Scientist: Our target is a lysozyme inhibitor LprI family protein from an unclassified Gilvimarinus, possibly just one domain, and the binder is a 64-residue minibinder.

Target: MKPLLTLCVLLSATAPCLADCYDNAITQTELNRCACSQADDAQQQLHQVLASLHRLYADDEAFLQALTQAQSQWAASLEADLALKYPLAEKQAVYGSAYPLCLNSYRTELINARIAFLQQWLEGVEEGDVCSGSLMPAPAD

Starting binder: LEELRRIVDAGANASPVLRFVAKQIYEFFEKIDNEGSLDPAEQMIFDELAYIFLSFLEEIEERQ

In silico complex, binder last:
Amino acid sequence: MKPLLTLCVLLSATAPCLADCYDNAITQTELNRCACSQADDAQQQLHQVLASLHRLYADDEAFLQALTQAQSQWAASLEADLALKYPLAEKQAVYGSAYPLCLNSYRTELINARIAFLQQWLEGVEEGDVCSGSLMPAPAD
Amino acid sequence: LEELRRIVDAGANASPVLRFVAKQIYEFFEKIDNEGSLDPAEQMIFDELAYIFLSFLEEIEERQ
């Protein structure tokens, strides 16, 4: 007897772009899911920036140690700022059914601000900036 | 989790950056083992470090 072949369909989940997800969302549940996906996408972009910084600064242990400490403190500050905006327990009972949309939209804003801050180390600064510190000169080529 | 631990153990000494990142990841493994979970800020950093580690390890494997 030949064994039955089980067809396994592996579907790659693609995060919808912001316009596609929100354009098709009608219910509050659908809007909440769009904001969750948006926050996940921002976090993935942050991961990519951090990986690039570890590549660029691979030989600078002092910088990488400082970056690790800065990220640890930033993550704690992110959670504190979310709690500052939404401090009450029983979140949906207090803030309504849109709470996940509002929370994840705010999380996305905070992550995007951090990305912009860290991107300065990827872009670099003009040569001769006496305040550059660990920021590298912008690439010539 | 146990798959990540095996990957980190296998790759931790493949470069100075991987050793540096692995050292940080091991501290989180110890915390998970002792306390059962991470808080949200700790989970965010653990996920960042895991991503960085896997990204570097993948690049090294592609250079073979």

Where do they meet?

Colleague: On a mostly helical target surface, chiefly between Gln43 and Glu79, facing the binder's second and third helices. Every structure and binding outcome here comes from computation, not experiment.

Scientist: The first step is F56I. Binder Phe56 rests against target His54 and Arg55. Would this mutation disrupt binding?

Colleague: No, it enhances predicted binding and becomes the baseline. Ile56 keeps only Arg55, so contacts don't explain the gain; a smaller side chain may simply fit more easily.

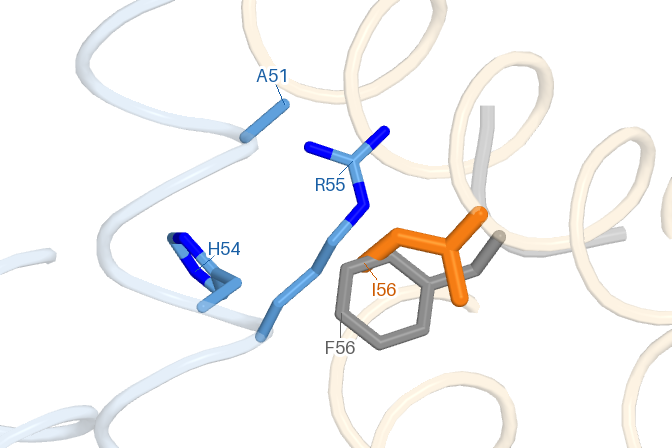
F56I near target His54 and Arg55, with the old side chain gray, the new one orange and target residues blue. The close-ups each come from a single predicted structure, whose polar contacts are dashed; the text counts only contacts that most of the models share.

Scientist: Binder Ile45 lies against target Gln71, Ser72 and Ala75. Does I45V improve binding?

Colleague: No, it's predicted to be roughly neutral, so Ile45 stays. The shorter valine only grazes those residues, suggesting snug contact here isn't critical.

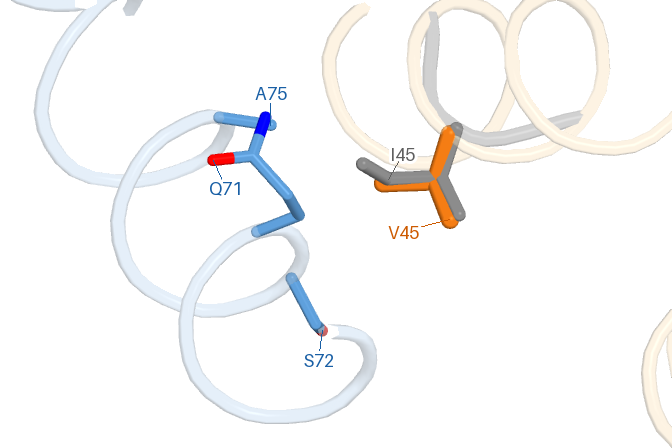
I45V beside target Gln71, Ser72 and Ala75.

Scientist: Next come I45L, D47E, E48F and I56F. Binder Asp47 skims target Gln43 and His47, while Glu48 contacts His47 and Leu50 and hydrogen-bonds to Gln71. Is this an upgrade?

Colleague: No, it's a large predicted downgrade. Glu47 gains a hydrogen bond to Gln43, but Phe48 loses the one to Gln71, and Leu45 keeps only Ser72. Restoring Phe56 probably hurts too, though blame can't be apportioned.

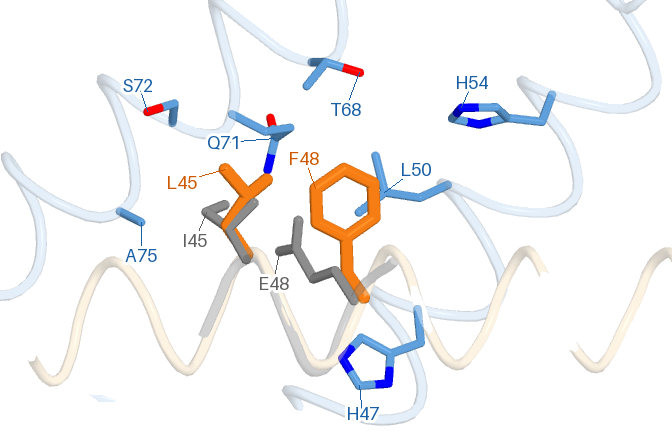
E48F and I45L near target His47, Leu50, Gln71 and Ser72.

Scientist: Binder Val17 meets target His54 and Ala58, and Ala41 meets Ala75 and Ala76. Do V17T, A41K, D47E and E48M together strengthen binding?

Colleague: No, predicted binding gets far weaker, with no reliable placement of the binder. Lysine may crowd the target alanines, but no mutation is isolated.

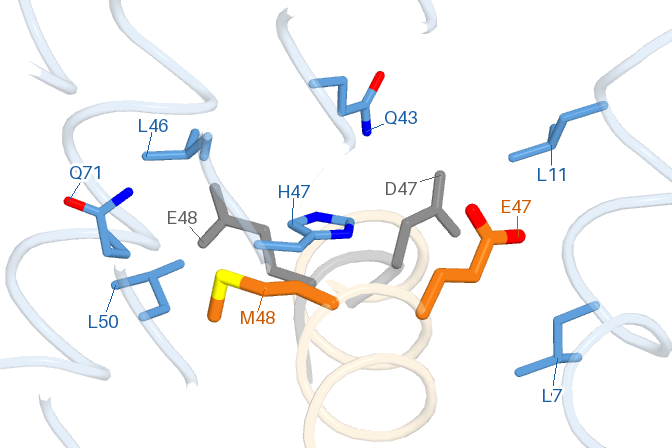
E48M and D47E near target Gln43, His47, Leu50 and Gln71.

Scientist: Binder Pro40 touches target Glu79, with Ala41 next door. Would P40H with A41E disrupt binding?

Colleague: Yes, severely in the prediction, which finds no dependable docking. Both replacements are larger and might overfill a close approach between helices.

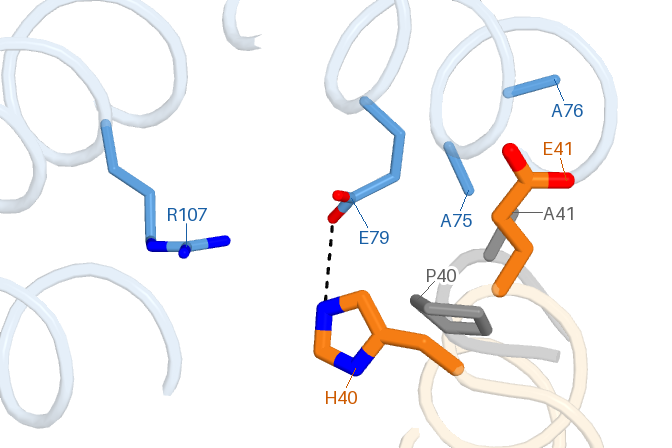
A41E and P40H near target Ala75, Ala76 and Glu79.

Scientist: Binder Ser55 hydrogen-bonds to target Arg55, while Glu58 has no stable partner. Do S55D and E58D improve binding?

Colleague: No, they're modelled as roughly neutral and aren't kept. Asp55 touches target Ala51 and forms a salt bridge with Arg55. Binder Glu59 already pairs with that arginine, so another acid may add little.

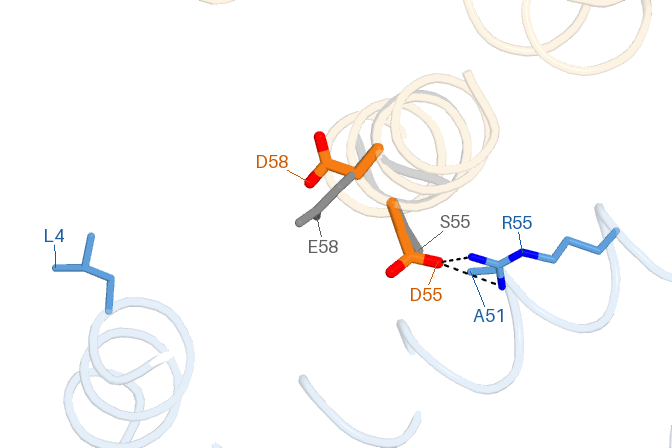
S55D and E58D with target Ala51 and Arg55.

Scientist: Now I45M with L49Y. Ile45 covers target Gln71, Ser72 and Ala75, while binder Leu49 makes no lasting contact. Is that an upgrade?

Colleague: Yes, a predicted upgrade, and both enter the baseline. Met45 retains all three partners, Tyr49 leans on target Thr68 and hydrogen-bonds to it, and binder Phe20 gains target Glu61. Tyrosine's reach and hydroxyl plausibly help, though the mutations arrive together.

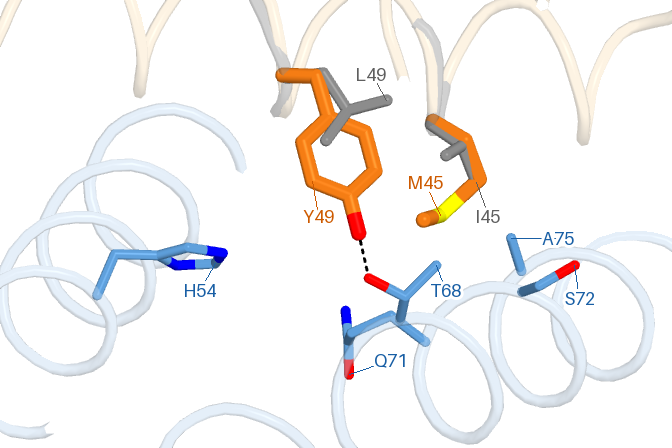
I45M and L49Y near target Thr68, Gln71, Ser72 and Ala75.

Scientist: Arg19, in the binder's second helix, has no steady target contact. Does R19S strengthen binding?

Colleague: No, computed binding stays about the same, and Arg19 remains. Serine doesn't engage the target either.

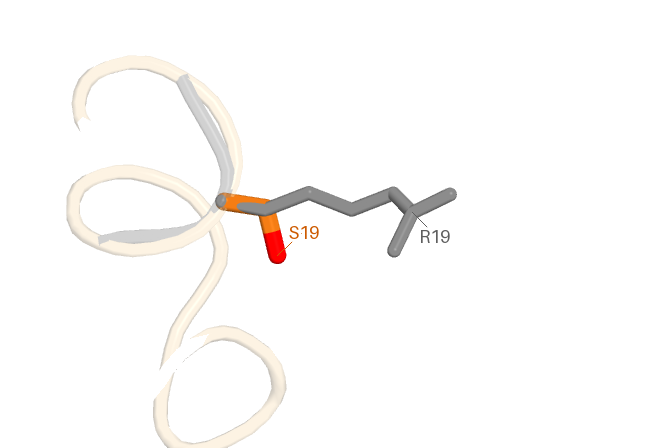
R19S, with no target residue close enough to draw.

Scientist: Consider I7K, Q24V, F46L and E59D. Binder Ile7 and Phe46 lack stable target contacts, Gln24 brushes target Thr68, and Glu59 pairs with Arg55. Would these disrupt binding?

Colleague: No, they enhance predicted binding, and all four join the baseline. Val24 settles against Thr68, Asp59 preserves the salt bridge, and Lys7 and Leu46 remain unengaged. Binder Tyr49 and Ile56 also pick up target His54. Closer packing may explain it, but no single mutation earns the credit.

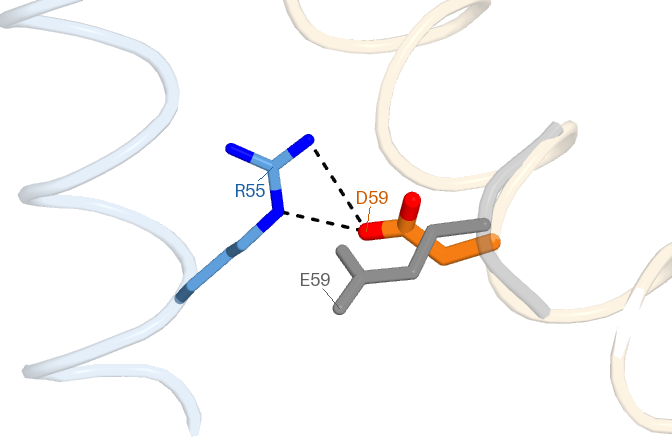
E59D beside target Arg55.

Scientist: Binder Met45 spans target Gln71, Ser72 and Ala75, and Glu48 still hydrogen-bonds to Gln71. Do M45Q and E48M improve binding?

Colleague: No, they make predicted binding worse. Gln45 loses Ala75, and Met48 gives up the hydrogen bond while gaining target Leu46. Polar glutamine may suit this patch poorly, or the losses may compound.

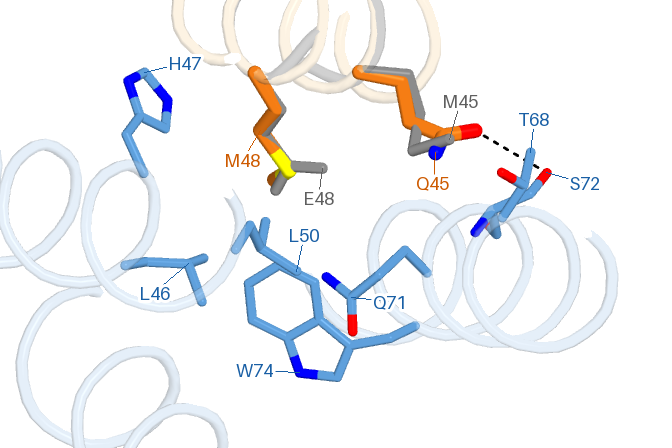
E48M and M45Q near target Leu46, Gln71 and Ser72, with the old binder laid onto the new pose.

Scientist: Binder Tyr49 touches target His54 and bonds to Thr68, alongside Glu48's link to Gln71. Is E48Y with Y49E an upgrade?

Colleague: No, the model makes it a downgrade. Tyr48 keeps His47 and Leu50, but Glu49 hardly reaches Thr68. Both hydrogen bonds and the ring's contact with His54 disappear, which probably accounts for it.

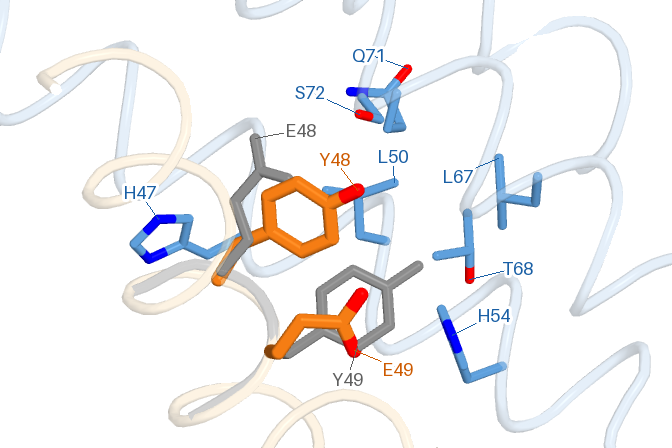
E48Y and Y49E near target His47, His54, Thr68 and Gln71.

Scientist: Take V17A, A41L, Y49F and Y51Q. Binder Tyr51 lies across target His47, Gln48 and Ala51; Val17 and Tyr49 share His54, and Ala41 faces Ala75. Do these strengthen binding?

Colleague: No, it's expected to be far weaker, and the binder's position becomes uncertain. Bulk at position 41, the missing hydroxyl at 49 and smaller side chains at 17 and 51 could each contribute.

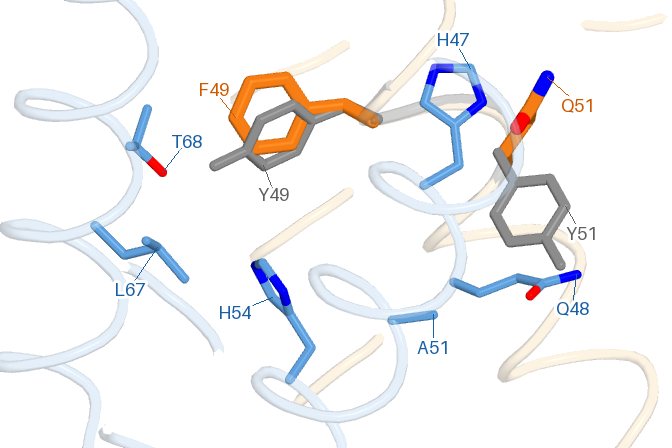
Y49F and Y51Q near target His47, Gln48, Ala51 and Thr68, with the variant laid onto the earlier pose.

Scientist: What about V17F, A41M, I56Q and D59E? Binder Val17 and Ile56 touch target His54, Ala41 meets Ala75, and Asp59 pairs with Arg55. Would they disrupt binding?

Colleague: Yes, predicted binding is badly disrupted, leaving no trustworthy arrangement. Every enlargement of Ala41 accompanies such a collapse, which suggests crowding, though it never changes alone.

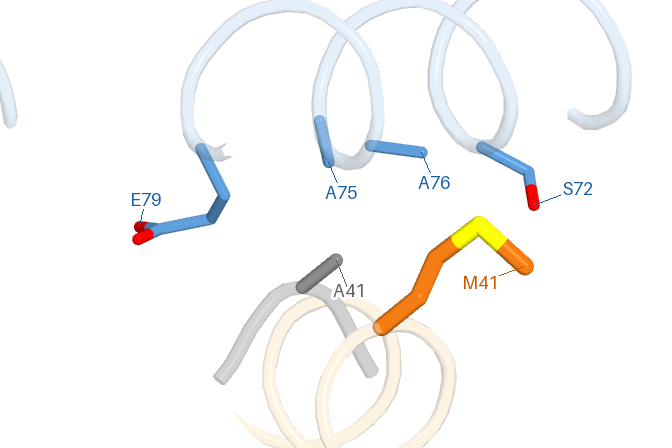
A41M near target Ser72, Ala75, Ala76 and Glu79.

Scientist: Back at binder Met45, against target Gln71, Ser72 and Ala75, does M45L improve binding?

Colleague: No, it's roughly neutral in the prediction, so Met45 stays. Leucine loses Ala75 without evident cost, suggesting several aliphatic shapes fit.

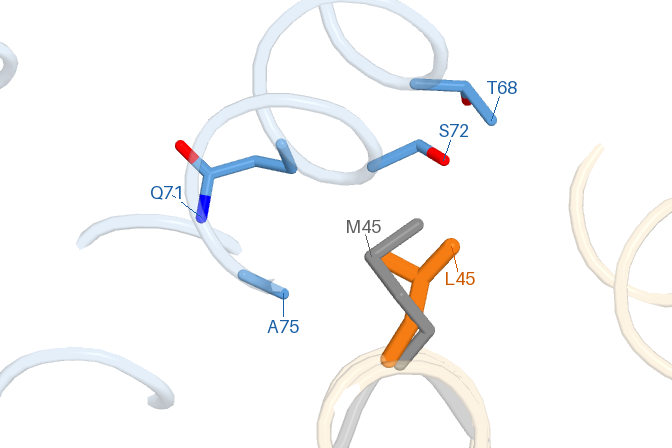
M45L near target Gln71, Ser72 and Ala75.

Scientist: Then R19K, E30D, E48M and D59E. Binder Arg19 and Glu30 have no steady partners, Glu48 bonds to target Gln71, and Asp59 to Arg55. Is this an upgrade?

Colleague: No, it's a predicted sideways move, leaving the baseline unchanged. Lys19 and Asp30 stay unengaged, Glu59 keeps the salt bridge, and binder Tyr51 gains target Gln44. Met48 contacts His47 and Leu50 without the Gln71 bond, so that bond seems dispensable here. This casts more suspicion on M45Q in the earlier pairing.

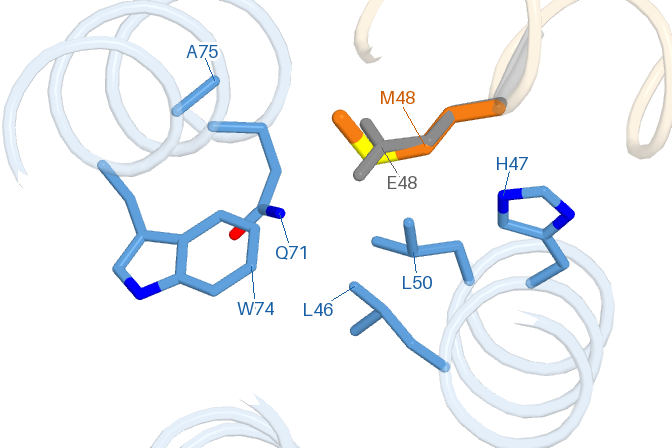
E48M near target His47, Leu50 and Gln71.

Scientist: Binder Ile56 sits against target His54 and Arg55. Does I56L strengthen binding?

Colleague: No, modelled binding stays about the same, and Ile56 remains. Leucine keeps only Arg55, so either medium-sized aliphatic residue apparently serves.

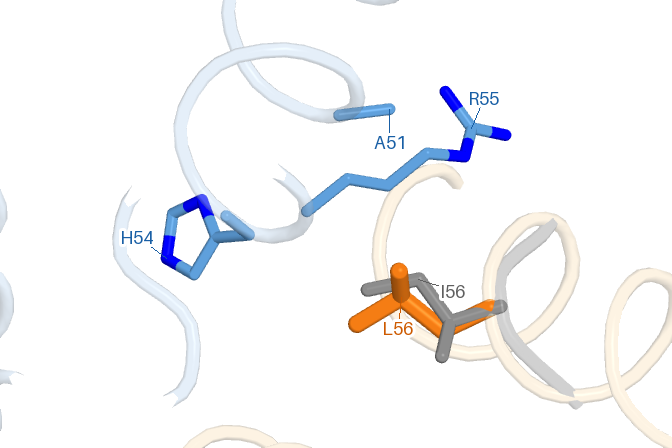
I56L near target His54 and Arg55.

Scientist: Which design comes out best?

Colleague: The one carrying I7K, Q24V, I45M, F46L, L49Y, F56I and E59D. It is predicted to bind far better than the start, with a confidently modelled interface.

Final binder: LEELRRKVDAGANASPVLRFVAKVIYEFFEKIDNEGSLDPAEQMMLDEYAYIFLSILEDIEERQ

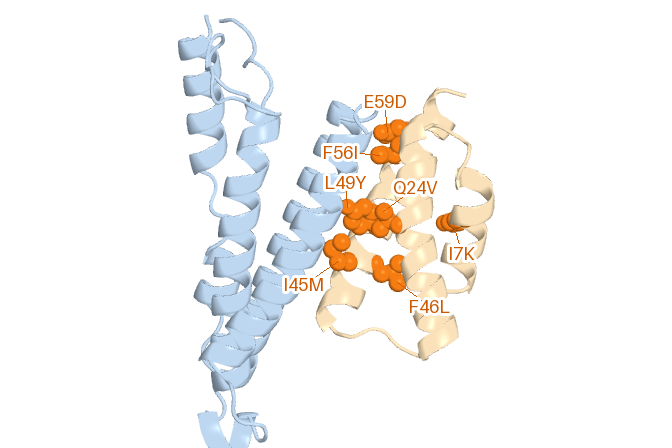
The final complex, target pale blue and binder pale orange, with side chains that differ from the start as orange spheres.

Scientist: So what does this target want?

Colleague: The predictions favor a largely hydrophobic binder face with a few polar partners. They support an aliphatic residue at 45, tyrosine at 49 and valine at 24 by target Thr68, isoleucine or leucine at 56, and either acid at 59 for Arg55. Position 48, against target His47 and Leu50, appears to accept glutamate or methionine, while 55 takes serine or aspartate.

Binder Val17, Pro40 and Tyr51 look worth keeping, although they only change in groups. Phe20, Met44 and Ile52 also carry the interface but go untested. The predictions argue against phenylalanine at 56 and, less cleanly, against enlarging Ala41, aromatics at 48, glutamine at 45 and losing Tyr49.